# A nanobody against a Mycoplasmatales mRNA interferase

The surface covered by this nanobody lay mostly along the strands of its target, an mRNA interferase from unclassified Mycoplasmatales (possibly one domain of it). There, a hydrophobic patch and a strand with accessible backbone sat among charged side chains. Nothing was tested at the bench: all structures and effects on binding are a model's predictions.

Target: MTEKLIRRGEVFWVDLPDSKGRELKEIHPCLVISNDRQNLFSPLITVMPITSLKAGDKIFPFQIFIQLKKESVILVDQIQTIDREKFLDRIAKVSEEIMEKVEKSLHITLSLKN

Starting nanobody: EVQLVESGGGLVEAGGSLRLSCVASGLTSDIQAMAWFRQVPGQEREFVSHIIFFGDPTYYADSVKGRFTISRDNAKNAMYLQMNELKPDDTAVYYCAAGEVILTGGRPLVEYDFWGQGTQVTVSS

Co-folded model of the target and the binder:
Amino acid sequence: MTEKLIRRGEVFWVDLPDSKGRELKEIHPCLVISNDRQNLFSPLITVMPITSLKAGDKIFPFQIFIQLKKESVILVDQIQTIDREKFLDRIAKVSEEIMEKVEKSLHITLSLKN
Amino acid sequence: EVQLVESGGGLVEAGGSLRLSCVASGLTSDIQAMAWFRQVPGQEREFVSHIIFFGDPTYYADSVKGRFTISRDNAKNAMYLQMNELKPDDTAVYYCAAGEVILTGGRPLVEYDFWGQGTQVTVSS
Repeated sequence: MTEKLIRRGEVFWVDLPDSKGRELKEIHPCLVISNDRQNLFSPLITVMPITSLKAGDKIFPFQIFIQLKKESVILVDQIQTIDREKFLDRIAKVSEEIMEKVEKSLHITLSLKN
Repeated sequence: EVQLVESGGGLVEAGGSLRLSCVASGLTSDIQAMAWFRQVPGQEREFVSHIIFFGDPTYYADSVKGRFTISRDNAKNAMYLQMNELKPDDTAVYYCAAGEVILTGGRPLVEYDFWGQGTQVTVSS
């Protein structure tokens, strides 16, 4: 029984536990990119992390800009598969325009045939 | 059931101040923003200000910027609008609204699906 709906195009706080013991355990915003059939029935959800831009950072060609509290980018090239139990609170959803940019960037990043 | 209840409206002299409150109940995880709108009879509803729950970012309509301040108390599920330097043009029914946040390449948008009944603000000259 799941108490939390997780849908494609939504952004959640996610517990990403790959940090070493010296680092702060960090809740990280992540965009859900897996289809909703997988999201409903699988223990595993596919995401892209979202990170803030720091002064002087460049946006790489495959990164998608979005505005959270701070200027941020979706890291299209850092696809991860995360257990649904690591998902925390929902933040928002992204617009269809943003999802279209993500999908286009995926085709380029993964060399998918058009 | 999502319910939004406004209070704090009334009659005030030009140059005066009022503080509006909106208490929310039944908010679901989908709802991540609250806003104030206002409406003068015979005119379209006008955006005043909103606050987005993640990091509490705030935005103001140009007509109220510098005079109005929006804030939120998460513990009470309440939103406030401090209105200073009130003008007769601020006379309107003020509505509390709530909705889902949509992230974009610019300022986040909100789909306001839930509305309060409104509270009257009247500014006399």

Residues are numbered sequentially along each chain, without an antibody numbering scheme. At the start, the binder's CDR3 loop ran along target residues A92 to S95, while CDR1 and CDR2 met target I91 and L68. Each round was compared with the working design, the best sequence up to that point.

## Round 1

The binder changed from D to K at position 30 in CDR1, and from G to A at position 106 in CDR3. D30 had sat near the like charge of target E10, and G106 had grazed target Q67.

The modelled interaction got stronger, and both substitutions were kept. K30 only brushed target E10 and R90, while A106 still grazed Q67. Relief of charge repulsion is a plausible reason, although neither change was tested alone.

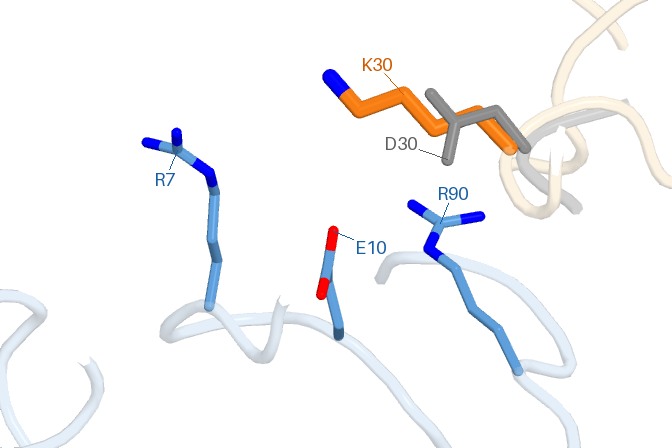
D to K at binder position 30 beside target R7, E10 and R90, with the old side chain gray, the new one orange and target residues blue. Only one of the repeated predictions is pictured each time, with dashes for its possible hydrogen bonds; a bond that most other predictions lack is treated as absent in the text.

## Round 2

G to L at position 105 replaced a CDR3 glycine that had lightly touched target F65 and I98.

This weakened the modelled interaction, so G105 stayed. The leucine packed against target E97, I98 and K101, but added contact was not enough. The loop may have needed glycine's backbone freedom.

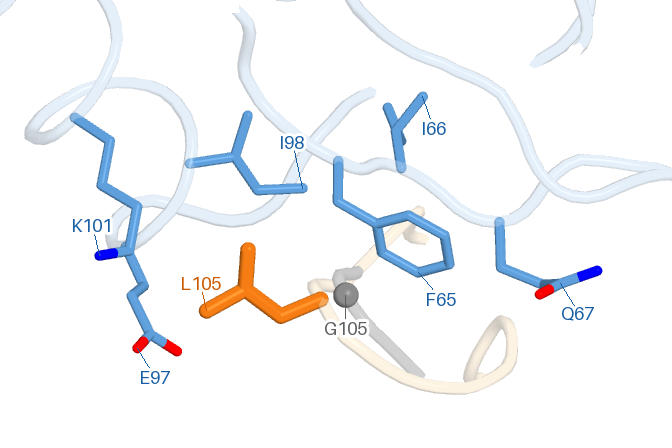
G to L at binder position 105, with target F65, I66, Q67, E97, I98 and K101.

## Round 3

In CDR1, Q to L at position 32 altered a side chain that had rested on target I91.

The modelled interaction got weaker, and the substitution was dropped. The variant could not be placed reliably on the target, leaving no contacts to interpret. Glutamine's polar tip may have mattered despite its hydrophobic neighbour.

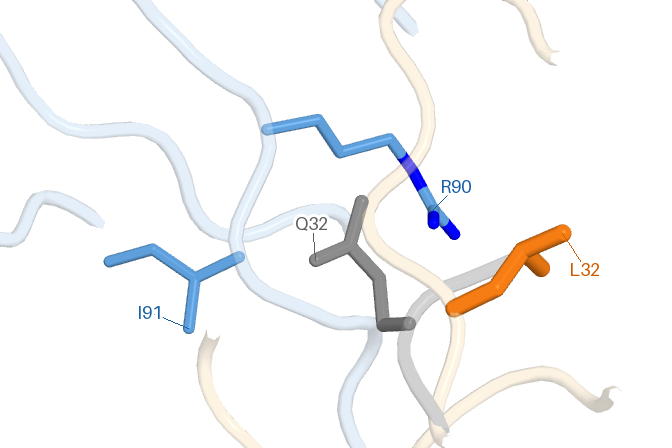
Q to L at binder position 32, with target R90 and I91.

## Round 4

Next came I to Y at position 102 in CDR3, where the isoleucine had lain against target K93 and S95.

A weaker modelled interaction left I102 in place. Tyrosine kept those contacts and reached target V94, but binder E100 lost its packing and salt bridge with target K93, and binder Q32 left target I91. The bulky ring probably disturbed the surrounding fit.

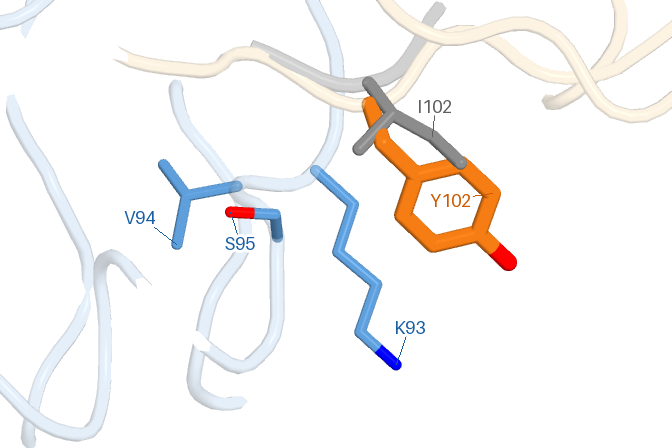
I to Y at binder position 102, with target K93, V94 and S95.

## Round 5

P to I at position 57 changed a CDR2 residue with no lasting target contact.

The modelled interaction strengthened, and I57 joined the working design. It packed against target K69, and the backbone of binder G55 gained a hydrogen bond to that residue. Lysine's long carbon stem can suit a hydrophobic partner, and removing proline may also have let the loop settle closer.

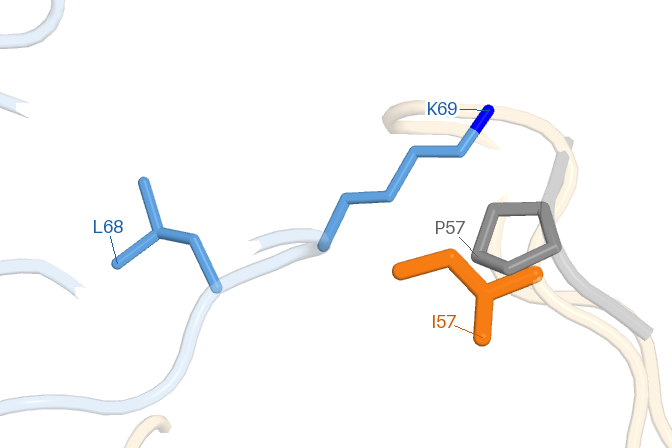
P to I at binder position 57, with target L68 and K69.

## Round 6

I to N at position 102 put a polar amide where isoleucine had packed on target K93 and S95.

The modelled interaction became much weaker, and I102 was retained. No dependable bound arrangement emerged. Asparagine may have been too polar to cover the stem of K93, and it lacks the branching next to the backbone that favors a strand shape.

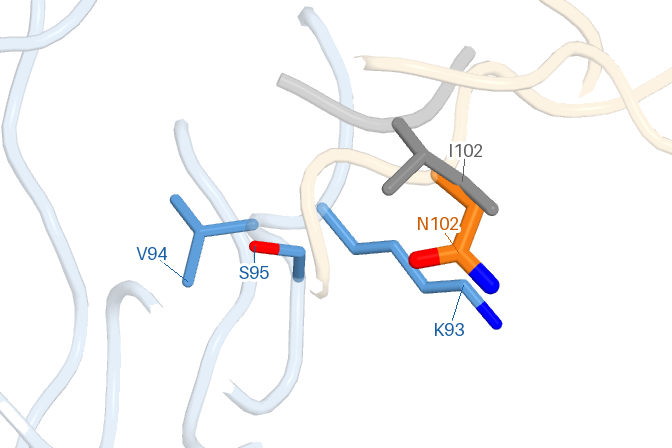
I to N at binder position 102, laid onto the earlier design's pose, with target K93, V94 and S95.

## Round 7

V to I at position 101 added one carbon in CDR3. The valine had packed on target A92 and formed a backbone-to-backbone hydrogen bond with target K93.

Small as the change was, the modelled interaction weakened sharply, so V101 remained. The variant's placement was uncertain. Tight space beside the paired backbones is one possible explanation.

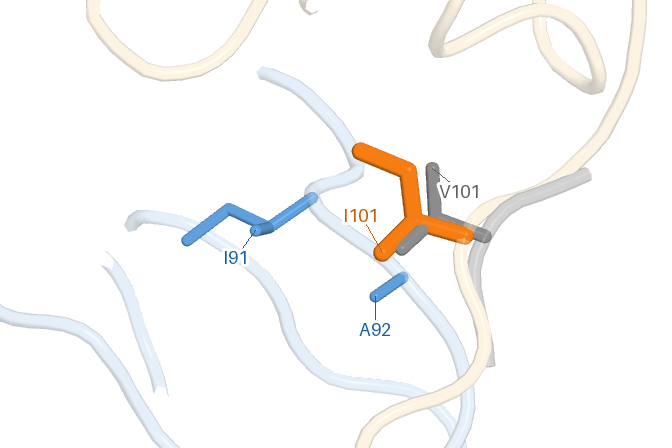
V to I at binder position 101, with target I91 and A92.

## Round 8

This round combined Q to Y at position 32 with L to I at position 103 in CDR3. Q32 had packed on target I91 and, in this working design, hydrogen-bonded to target R90. L103 had nestled among target V11, I66, L68, A92 and V94, its backbone bonded to those of K93 and S95.

The modelled interaction was far weaker, and neither was kept. Y32 packed on R90 and I91 without the hydrogen bond, I103 retained leucine's contacts, and binder G55 lost its bond to target K69. The lost bonds may have contributed, but the cost could not be assigned to either substitution.

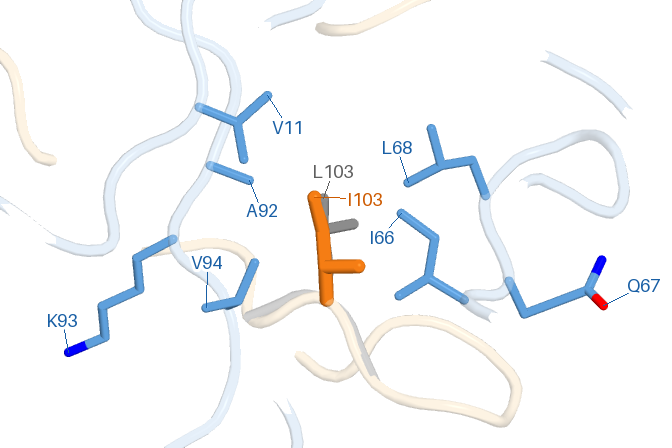
L to I at binder position 103, with target V11, I66, Q67, L68, A92, K93 and V94.

## Round 9

E to W at position 111 replaced a CDR3 glutamate that had initially formed a salt bridge with target K93 but now barely reached it.

The result was a much weaker modelled interaction, and E111 stayed. With no trustworthy pose, the cause was unclear. Losing a negative charge near K93, or crowding the loop with a large ring, could each have mattered.

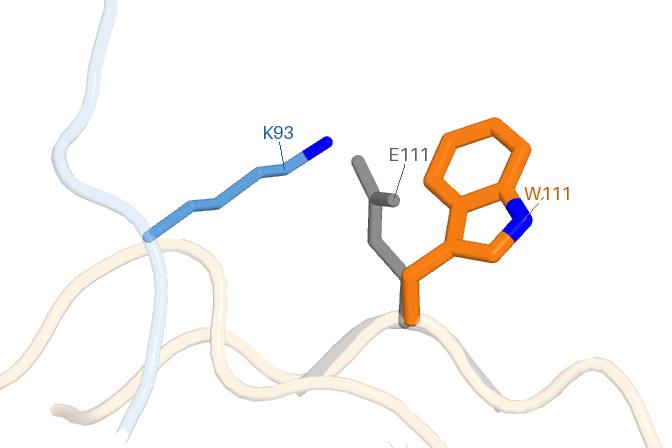
E to W at binder position 111, laid onto the earlier design's pose, with target K93.

## Round 10

In CDR2, G to E at position 55 added a side chain to a residue whose backbone had hydrogen-bonded to target K69.

The modelled interaction grew stronger, and E55 was carried forward. It preserved the bond and also packed against K69. The opposite charges probably helped, although no salt bridge was seen.

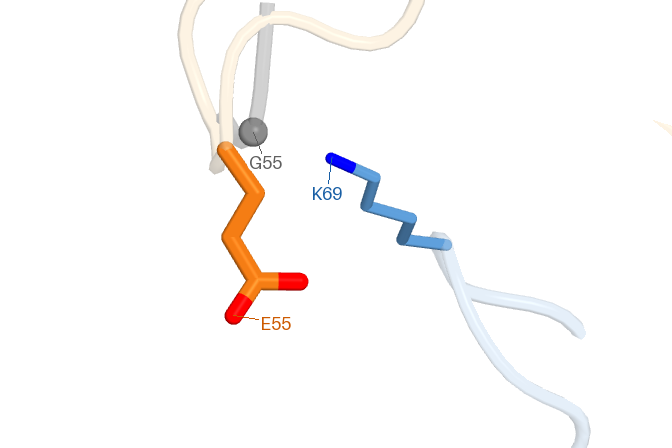
G to E at binder position 55, with target K69.

## Round 11

I to S at position 102 shortened the side chain that had covered target K93 and S95.

The modelled interaction weakened greatly, and the working design kept I102. Once more, no reliable pose was found. Together with tyrosine and asparagine, serine suggested that this site suited a medium-sized, branched hydrophobic residue.

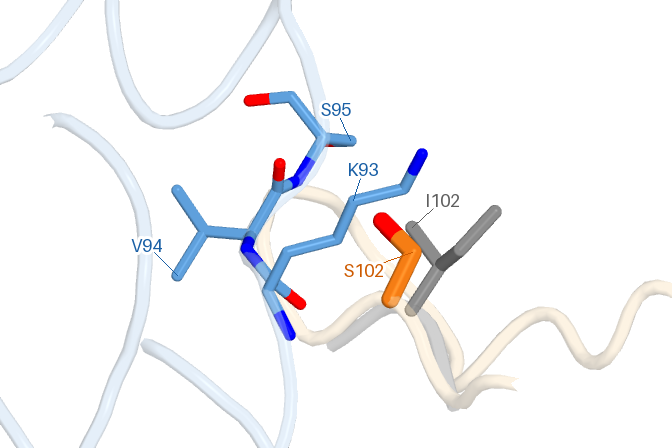
I to S at binder position 102, laid onto the earlier design's pose, with target K93, V94 and S95.

## Round 12

CDR1 received S to R at position 29 and K to V at position 30. By this stage, both old residues packed against target R90.

Together they made the modelled interaction stronger, and both were adopted. R29 formed a salt bridge with target E10 and packed on L5, while V30 packed on R90. These contacts may have outweighed R29's nearness to the positive target residues R7 and R90, but the separate contributions were unknown.

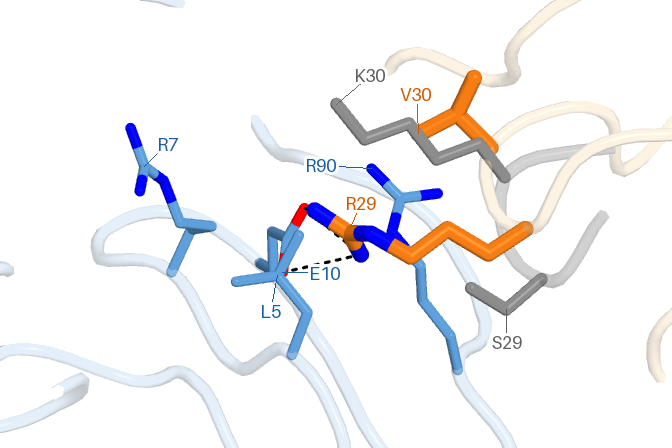
S to R at binder position 29 and K to V at position 30, with target L5, R7, E10 and R90.

## Round 13

A to S at position 106 added a hydroxyl to a residue that had just grazed target Q67.

The modelled interaction was essentially unchanged, and A106 stayed. Serine touched Q67 just as lightly, suggesting that this marginal site accepted either small side chain.

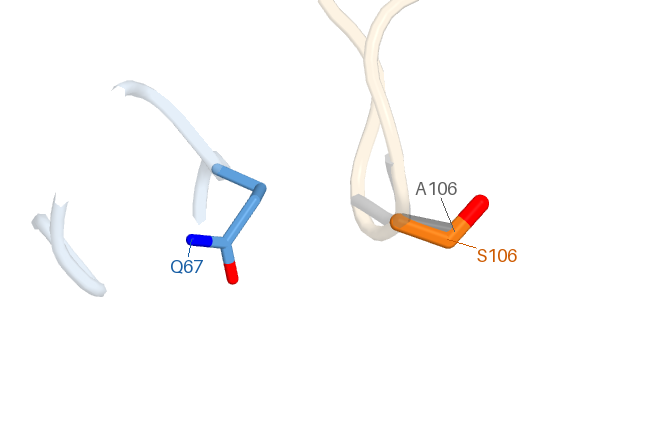
A to S at binder position 106, with target Q67.

## Round 14

F to W at position 54 in CDR2 came with A to N at position 106. F54 had packed on target L68 and I91, while A106 had skimmed target Q67.

The pair left the modelled interaction much weaker and was discarded. Both new residues kept the old contacts, but binder E55 lost its backbone bond to target K69, and binder R29 no longer lay near target R7. The larger ring may have shifted CDR2, though an effect of N106 could not be excluded.

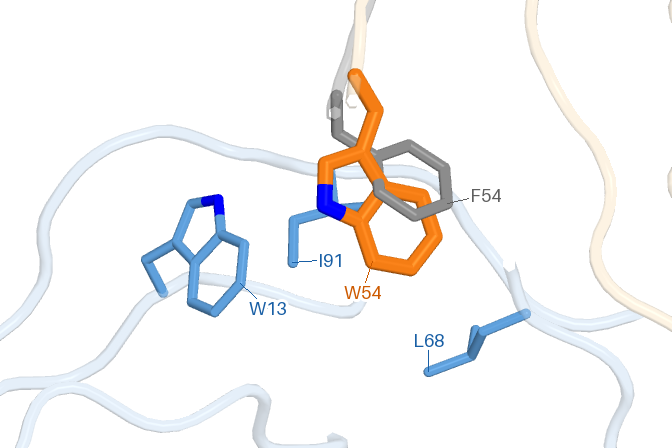
F to W at binder position 54, with target W13, L68 and I91.

## Round 15

E to K at position 55 was paired with V to I at position 101. E55 had packed on and hydrogen-bonded to target K69, while V101 had packed on target A92 and bonded to the backbone of K93.

The modelled interaction got far weaker, so neither was retained. I101 kept valine's contacts, and binder Q32 gained a hydrogen bond to the backbone of target I91. However, K55 had no stable contact, binder I57 left K69, and binder F54 left target L68 and I91. Repulsion between the lysines may have displaced CDR2, but I101 had already been costly alone.

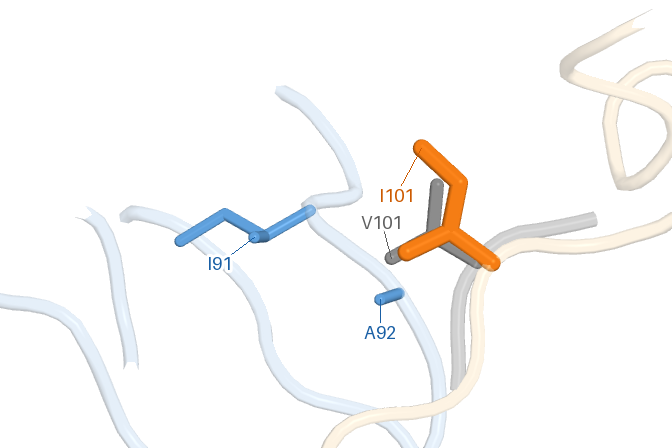
V to I at binder position 101, with target I91 and A92.

## Round 16

E to G at position 55 accompanied L to I at position 103. E55 had packed on and bonded to target K69, and L103 had occupied the hydrophobic patch, with backbone bonds to target K93 and S95.

The modelled interaction weakened, and the working design stood. G55 kept the hydrogen bond but lost the packing, I103 preserved leucine's contacts, and binder P108 gained packing on target Q67. Undoing the gain of round 10 could explain the decline, so the effect of I103 remained unresolved.

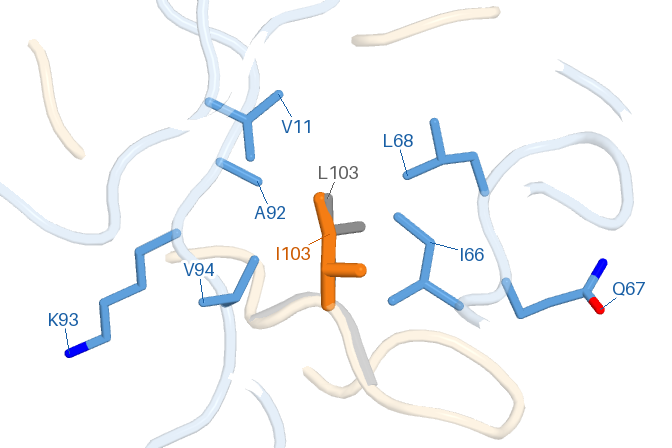
L to I at binder position 103, with target V11, I66, Q67, L68, A92, K93 and V94.

## The final design

The best design came from round 12, differing from the start by R29, V30, E55, I57 and A106. Its modelled interaction was far stronger than the starting one, and its interface was predicted with confidence.

Final nanobody: EVQLVESGGGLVEAGGSLRLSCVASGLTRVIQAMAWFRQVPGQEREFVSHIIFFEDITYYADSVKGRFTISRDNAKNAMYLQMNELKPDDTAVYYCAAGEVILTGARPLVEYDFWGQGTQVTVSS

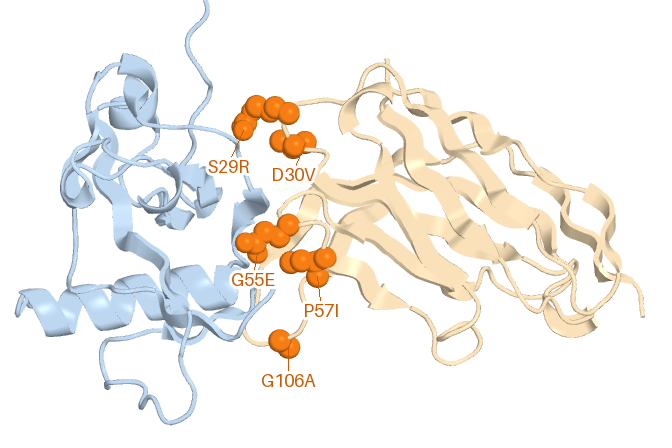
The final complex, with the target pale blue, the binder pale orange and side chains that differ from the start as orange spheres.

## What this target wants from a binder

The predictions favored preserving the CDR3 core, where binder V101, L103 and T104 bonded to the target backbone at K93, S95 and Q67. They favored compact valine at 101, hydrophobic isoleucine at 102 and glycine at 105. L103 filled the hydrophobic patch, and E100 formed salt bridges with target R90 and K93.

Around that core, they favored binder F54 and Q32 against target I91, and acidic E55 with hydrophobic I57 against target K69. R29 and V30 were favored as a pair near target E10 and R90, while position 106 tolerated alanine or serine.

The predictions argued against polar or bulky residues at 102, extra bulk at 101 or 105, leucine at 32 and tryptophan at 111. Y32, W54, K55, I103 and N106 appeared only in unfavorable combinations, so the case against each was less certain.